# Side-chain swaps in a minibinder against a lipocalin/cytosolic fatty-acid binding protein

The starting design was a 93-residue helical minibinder modelled against a lipocalin/cytosolic fatty-acid binding domain-containing protein from Obtectomera.

Target sequence: MAYLGKTYKFVKSENFDKILEHFGVPADKIEALQNAKPSQKLEKSGDGYVLTTIDSQTKEVKFKEGVEFDENVTEDIVTKTTFSVAGDVVTQVQKHKDGRTVTIKRIYKGDELVSEITASSWDGVARRYYTAA

Starting binder sequence: HKLTPGEKRRLIREILRYMSIVLDNFIANQELYERLKREHPGLSDAETFALVEEILAKDPNSPPFGYQFKHAEDIVAFFSALKGRIRAIRDNQ

Backbone model:
């Protein structure tokens, strides 16, 4: 898979402000959050994968396709998370105890990556755009 | 467990305070990271992160909670989780 091992750098967002508004993020903070410019890289590691994200901190998420695990979003906030890998589409489903979900679909197209973010409680789609460095 | 109206208000206030601390810390750390990238354009992203980590490890005013999103996309799950906790408190009987 050609996208494995490539570093993708953030370019722009669409509707990220709208999903943040939906979840009650204070309006004066939304602009600052949209200014975050993470990099990310997905690598094959043994029989699994490592997703690395870098901005003000590095996060490594180790996963096996289809295997649910506890993902720390913060030290206090944990989701039941499952990744699937279907060709050039990598889907991350973060499930809360109450059954609500946040889904991050990573769509790899050559040197472009689009991260589509949806939530079970919201009828829109937020997109974050990346390009290979 | 049944909560009084006063207990509901207090618990919701504590969640809102936690949200504010985590959000402000994330924003400050992002501003630090972006400043260091601009000041040190020869460093890789990983090297810049290592510098941020060193600075933060020495900060005596680090928040008392495990506070940091690792990337902006985590903030959606974070706020989704806290919105659910607030709703559960409000609906407590």
């Amino acid at each position: 898979m050609a996208y494995l091992g490539k570093t993708y750098k953030f370019v722009k967002s669409e509707n990220f402000d709208k999903i943040l508004e939906h979840f009650g993020v204070p309006a004066d903070k939304i602009e600052a959050l949209q200014n975050a410019k993470p990099s990310q890289k997905l690598e094959k590691s043994g029989d699994g994968y490592v997703l690395t994200t870098i901005d003000s901190q590095t996060k490594e998420v180790k996963f096996k396709e289809g295997v649910e695990f506890d993902e720390n979003v913060t030290e206090d906030i944990v989701t039941k998370t499952t990744f699937s890998v279907a060709g050039d589409v990598v889907t991350q489903v973060q499930k809360h105890k109450d059954g609500r979900t946040v889904t991050i679909k990573r769509i790899y197209k050559g040197d472009e990556l689009v991260s589509e973010i949806t939530a079970s409680s919201w009828d829109g789609v937020a997109r974050r755009y990346y390009t290979a460095a | 467990h049944k909560l009084t109206p006063g207990e509901k208000r207090r618990l919701i206030r504590e969640i809102l305070r936690y949200m504010s601390i985590v959000l402000d810390n994330f924003i400050a750390n992002q501003e630090l990271y972006e400043r260091l990238k601009r000041e040190h354009p020869g460093l890789s992203d990983a090297e810049t992160f290592a510098l941020v980590e060193e600075i933060l490890a020495k900060d005596p005013n680090s928040p008392p909670f495990g506070y940091q999103f690792k990337h902006a996309e985590d903030i959606v799950a974070f706020f989704s989780a806290l919105k659910g906790r607030i709703r559960a408190i409000r609906d407590n009987q």

Binder helix 3 formed the centre of the interface. Its A72, I75, V76 and F79 met a nonpolar target surface that included F16, F23, V25 and L33, while its E73 and D74 made salt bridges to target R128 and K59. Helix 1 lay against target K29, A32 and L33, and helix 2 and the following loop covered the target stretch from T53 to K59.

All structures, and all gains, losses and ties in binding, were computed rather than measured. Each step applied one or two swaps to the current lead, the best design up to that point.

## E34M/F69V

With E34M/F69V, predicted binding dropped sharply. Binder E34 in helix 1 had only grazed target K37, and loop residue F69 had brushed target Q57, V73 and T74. The variant could not be placed reliably on the target. Such light contacts did not explain the loss, and the starting design remained the current lead.

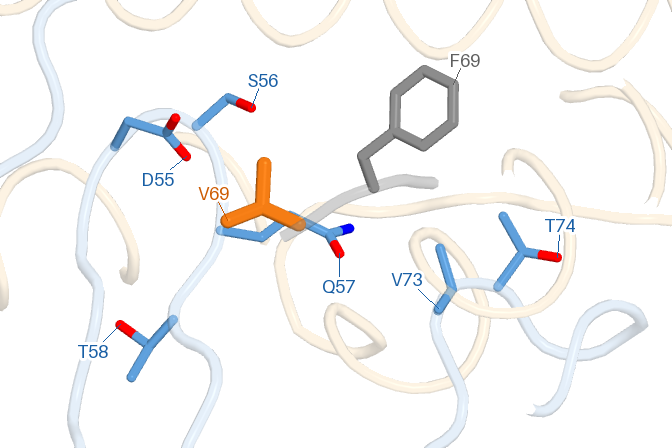
F69V is overlaid on the earlier pose near target Q57, V73 and T74, with the old side chain gray, the new one orange and target residues blue. Here and below, any dashes link polar atoms that lie close in one sampled model; a bond that most other predictions lack is treated as absent in the text.

## F65P

F65P appeared inconsequential for modelled binding. The loop phenylalanine had no consistent target contact, and proline only just reached target E75. With little direct contact to lose, the ring seemed dispensable. The swap was not kept.

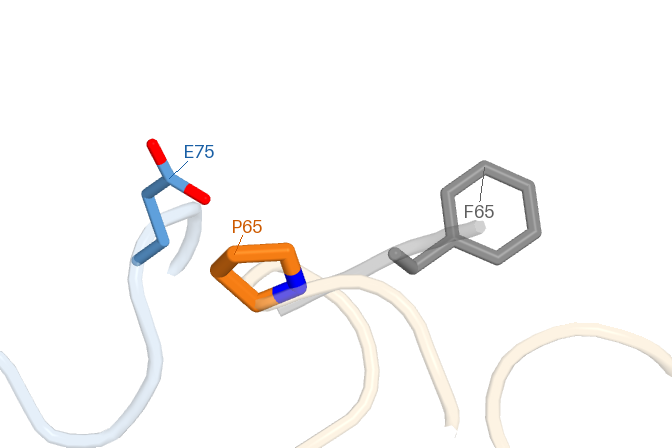
F65P is shown near target E75, with the old binder laid onto the new pose.

## D45W/Y67N

The D45W/Y67N variant was predicted to bind far less strongly and was discarded. In helix 2, D45 had formed a salt bridge with target K9 and a hydrogen bond to target S39, whereas loop residue Y67 had merely skimmed target Q57. No dependable pose emerged. Replacing a paired carboxylate with a bulky neutral ring was a plausible cause, but the two swaps were not separated.

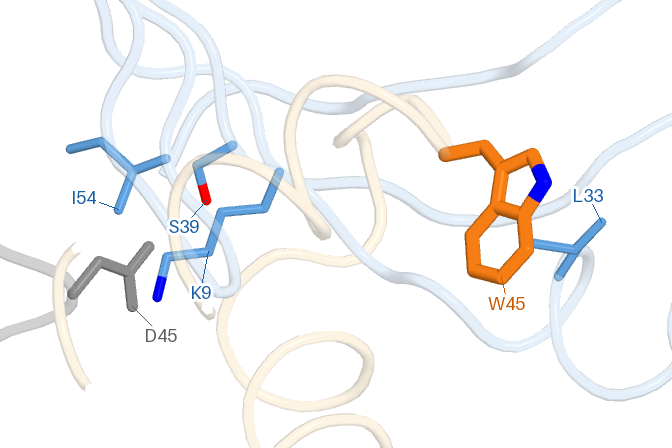
D45W is overlaid on the earlier pose near target K9, S39 and I54.

## G66A

Computed binding stayed level with G66A. The loop glycine had lain at the edge of target E75, and alanine's added methyl group allowed closer packing there. Binder A72, however, lost contact with target F16, so small gains and losses may have cancelled. Glycine was retained.

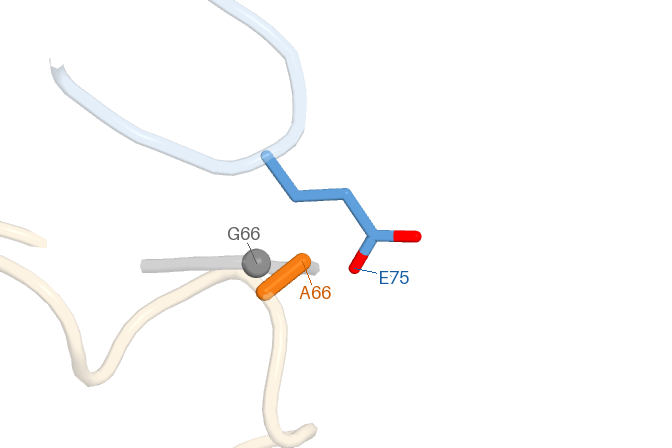
G66A is shown beside target E75.

## E34R

E34R appeared neutral for predicted binding and was not adopted. The helix 1 side chain exchanged a faint contact with target K37 for equally faint ones with target N35 and A36. Tolerance of a charge reversal suggested a peripheral position.

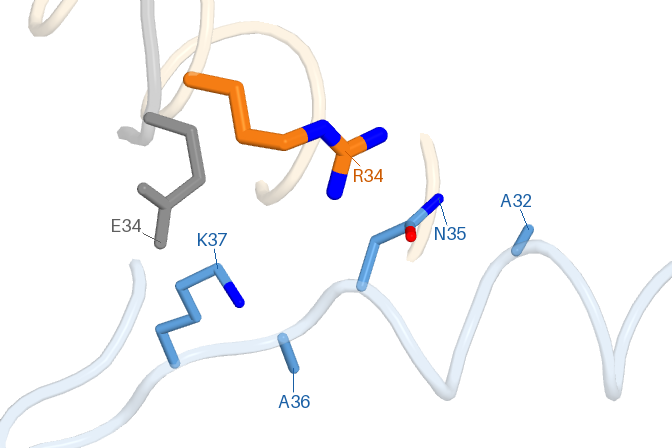
E34R is shown near target N35, A36 and K37.

## F49K/A72E

The F49K/A72E variant was expected to bind about as strongly as the current lead, which stayed in place. In helix 2, K49 rested against target S56, Q57 and T58, as phenylalanine had. In helix 3, E72 gave up alanine's contact with target F16 but reached target P38 and formed a salt bridge with target R128. The cost of stripping water from a carboxylate may have offset that new pairing.

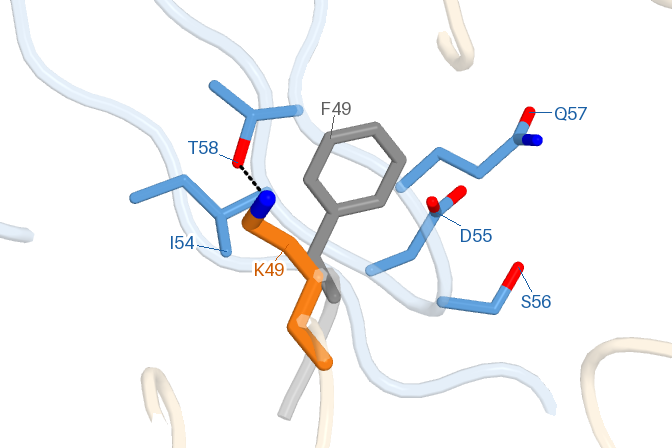
F49K is shown against target S56, Q57 and T58.

## K37L

Given K37L, modelled binding held steady. The binder's K37, in helix 1, had made only glancing contact with the target's own K37, and leucine found no lasting partner. Removing one of these neighbouring positive charges brought no evident benefit, and the swap was left out.

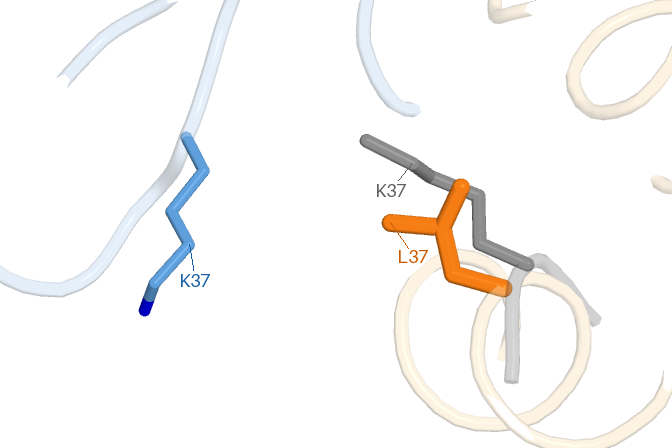
Binder K37L is shown near the target's K37.

## N29S/H71N

N29S/H71N appeared severely detrimental to predicted binding. Binder N29 in helix 1 had scarcely met target S56, but loop residue H71 had nestled against target P38 and T53. The variant had no trustworthy placement and was rejected. The smaller asparagine may have failed to replace the ring's packing, although N29S could also have contributed.

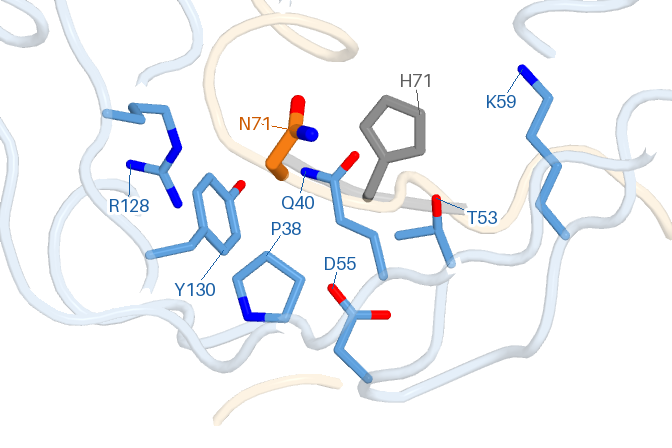
H71N is overlaid on the earlier pose among target P38, T53, D55 and K59.

## H71K

The H71K variant was predicted to bind far more weakly and was also rejected. This swap alone removed the ring that had rested on target P38 and T53, and it left the pose uncertain. A flexible, charged lysine would probably fill that space poorly, especially near target K59. Together with the preceding step, this suggested a preference for histidine's compact ring.

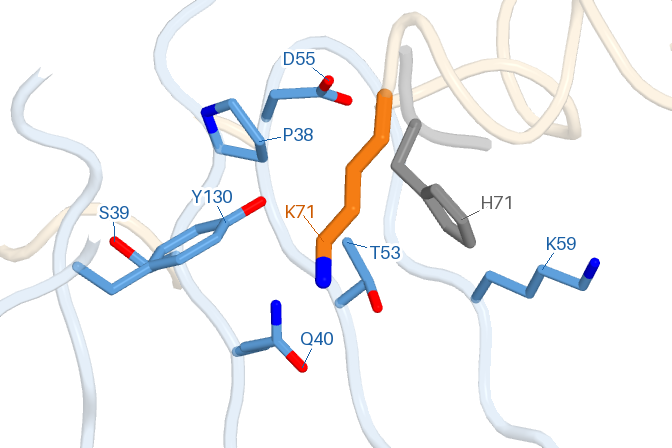
H71K is overlaid on the earlier pose near target P38, T53 and K59.

## A72V

With A72V, predicted binding rose. At the start of helix 3, alanine had touched only target F16, whereas valine engaged target F16, L33, A36 and P38, and its backbone hydrogen-bonded to target D55. Binder H71 also gained a hydrogen bond to that aspartate. The branched side chain probably filled a nonpolar hollow that alanine left partly empty and that the earlier glutamate suited less well. This variant became the current lead.

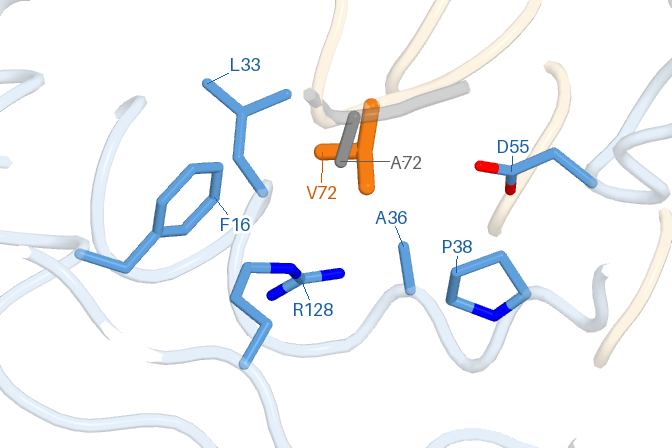
A72V is shown among target F16, L33, A36 and P38.

## F49S

F49S appeared beneficial to computed binding. In the current lead, this helix 2 phenylalanine only brushed target D55 and S56. Serine instead formed hydrogen bonds to the backbone of target S56 and T58 and to the T58 side chain. A small hydroxyl seemed to suit this polar stretch better than phenylalanine or the earlier lysine, which had simply leaned on it. F49S was carried forward with A72V.

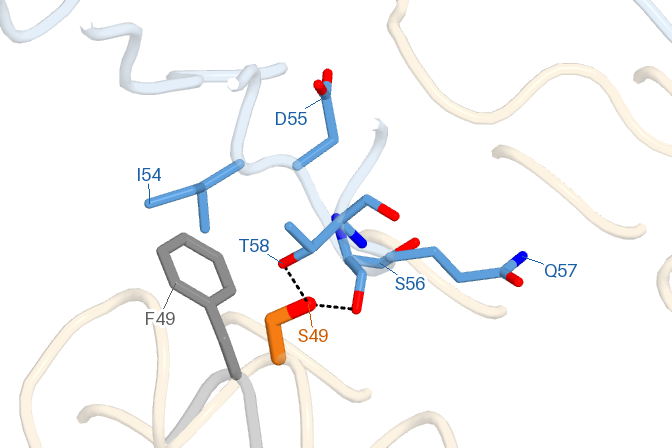
F49S is shown beside target S56, Q57 and T58.

## D45E/L82Q

The D45E/L82Q variant was expected to bind about as well as the current lead and was not kept. Binder E45 preserved the salt bridge to target K9 and the hydrogen bond to target S39, suggesting that either acid could serve. In helix 3, Q82 loosened leucine's contact with target I77, with no clear net cost for the pair.

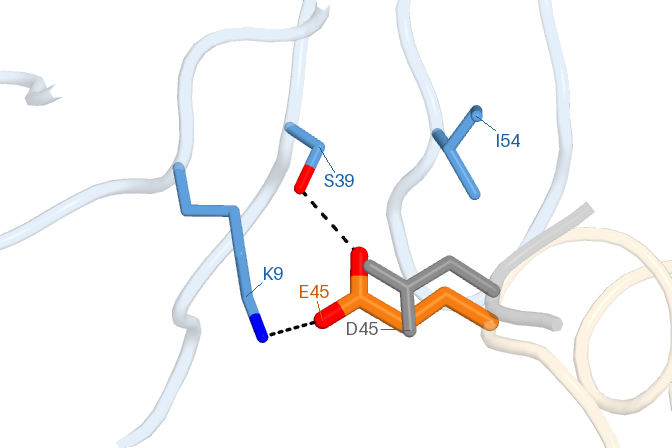
D45E is shown with target K9, S39 and I54.

## F26M/D74N

Modelled binding fell with F26M/D74N, and neither swap was retained. In helix 1, M26 still lay against target L33. In helix 3, N74 escaped the like charge of target E71 and hydrogen-bonded to target E71 and Q94, but forfeited the salt bridge to target K59. Binder H71 also lost its packing against target P38 and its hydrogen bond to target D55. The charge pair may have outweighed the new bonds, though losing the aromatic ring of F26 could have mattered too.

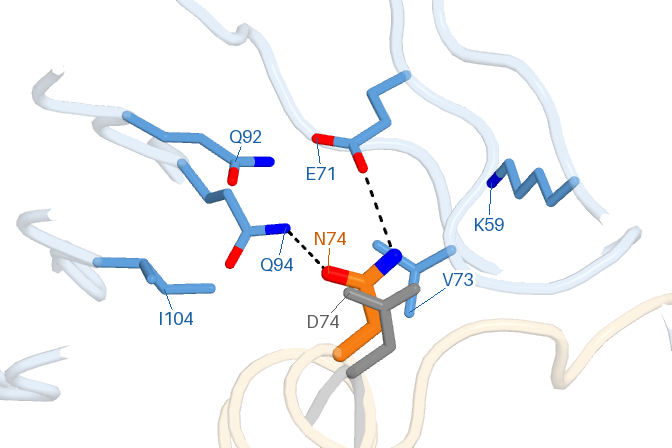
D74N is shown among target K59, E71 and Q94.

## I27L

I27L appeared to make little difference to predicted binding. Leucine kept the helix 1 contacts with target K29 and A32 and added target L33. The two nonpolar isomers seemed to cover this helical face comparably, and isoleucine stayed.

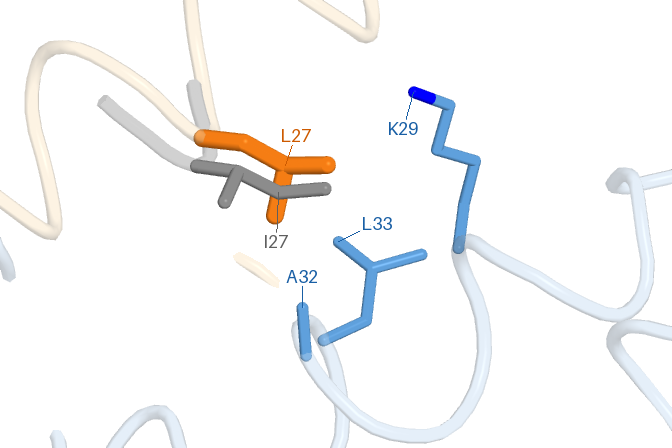
I27L is shown against target K29, A32 and L33.

## A81V

The A81V variant was computed to bind about as strongly as the current lead. Valine in helix 3 kept alanine's contact with target I77 and reached target H96, but binder A77 parted from target V73 and binder G66 lost its backbone hydrogen bond with target E75. The extra bulk seemed merely to redistribute contacts, and it was not adopted.

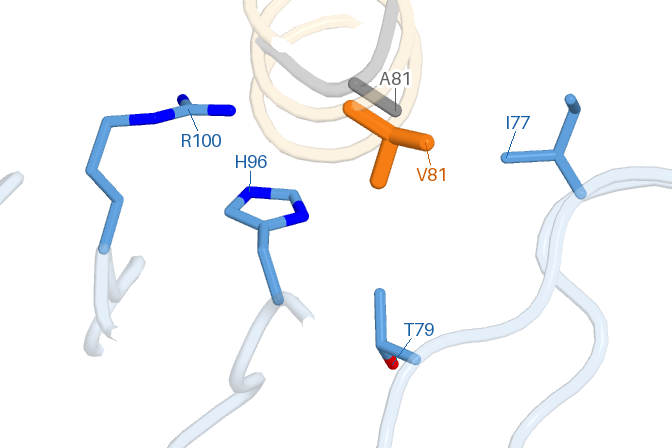
A81V is shown near target I77 and H96.

## G66P

With G66P, predicted binding remained level. Proline packed against target E75, replacing glycine's backbone hydrogen bond with that residue. Proline has no amide hydrogen and restricts a loop's shape, either of which could explain the lost bond, while its ring may have compensated. The current lead was unchanged.

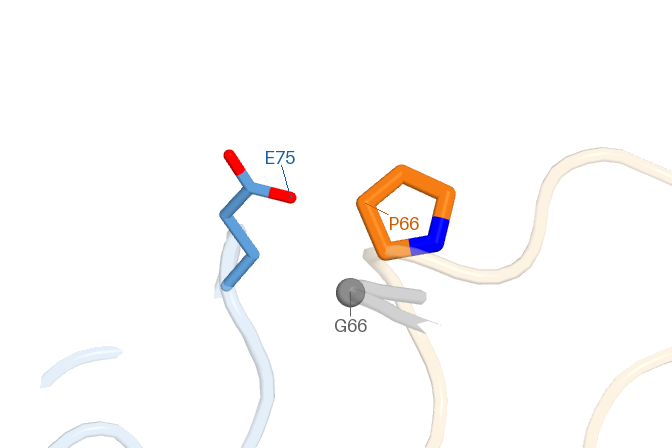
G66P is shown beside target E75.

## V52R/A81H

V52R/A81H appeared detrimental to modelled binding and was set aside. In helix 2, R52 kept valine's contact with target S56 and added hydrogen bonds to the backbone of target D55 and S56, but binder Y33 lost its packing against both. H81, like alanine, touched target I77. Arginine may have crowded out the tyrosine, although neither swap was tested alone.

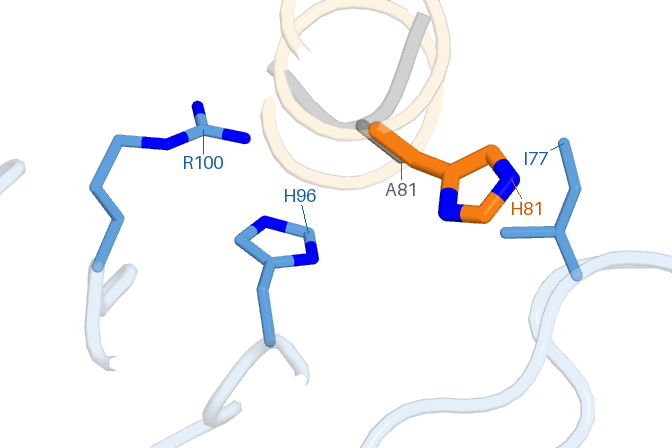
A81H is shown near target I77, H96 and R100.

## F65P/F69V

The F65P/F69V variant was predicted to bind more strongly and became the current lead. Binder F65 had by now rested on target Q57, whereas P65 lay against target E75 and took over the backbone hydrogen bond that binder G66 had made with it. V69, like phenylalanine, only grazed target V73 and T74. Binder Y18 gained a hydrogen bond to target T74 and contact with target I77.

The loop may have settled into a better fit, but neither swap could be credited alone. On the starting design, F65P had been neutral and F69V had been part of a large predicted loss, so their effects probably depended on the surrounding sequence.

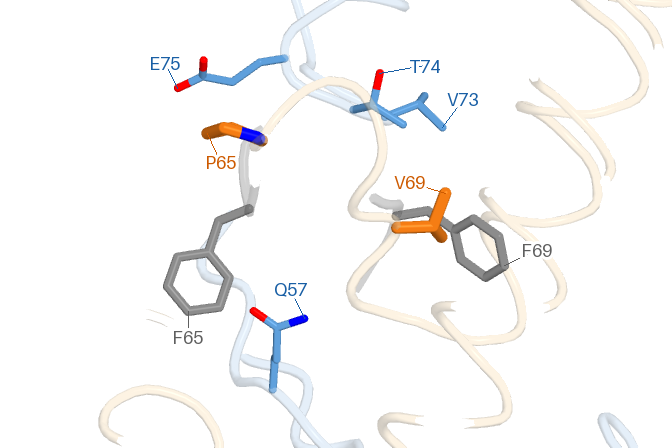
F65P and F69V are shown with target Q57, V73, T74 and E75.

## F49S/F65P/F69V/A72V

The best design overall carried F49S/F65P/F69V/A72V. Its interface was modelled with confidence, and it was predicted to bind far better than the starting design.

Final binder sequence: HKLTPGEKRRLIREILRYMSIVLDNFIANQELYERLKREHPGLSDAETSALVEEILAKDPNSPPPGYQVKHVEDIVAFFSALKGRIRAIRDNQ

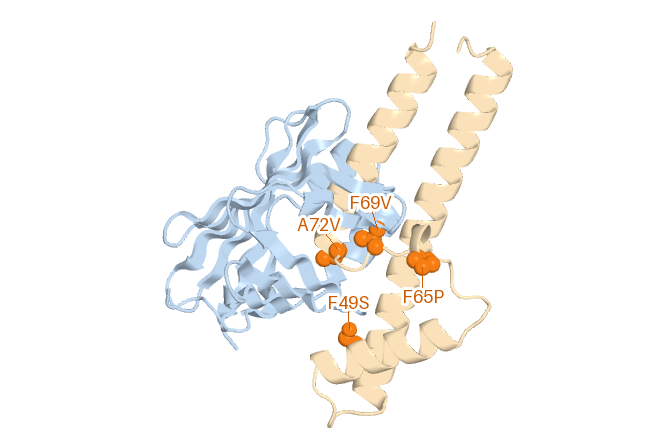
The whole final complex is shown with the target pale blue, the binder pale orange and the side chains that differ from the start as orange spheres.

## What the predictions favoured

The predictions favoured a nonpolar helix 3 face, with a small branched residue such as valine at binder position 72 against target F16, L33, A36 and P38. Binder I75, V76 and F79 extended that face, with L23, F26 and I27 alongside. Around it, binder acids at 24, 45, 73 and 74 paired with target K29, K9, R128 and K59, respectively, and binder S80 hydrogen-bonded to target H96 and R100. Several of these positions were never varied, so their roles rested on modelled contacts alone.

Along the target's T53 to K59 stretch, the preferred binder residues were histidine at 71 and a small hydrogen-bonding serine at 49. Proline at 65 with valine at 69 suited the loop beside target T74 and E75 once S49 and V72 were present. Binder positions 27, 37 and 66 tolerated the swaps tried without gain, as did 34 with arginine and 81 with valine.

The clearest change to avoid was replacing binder H71. Paired swaps also cautioned, less directly, against removing the acids at 45 and 74 or placing large side chains at 52 and 81, even when a variant gained new hydrogen bonds in exchange.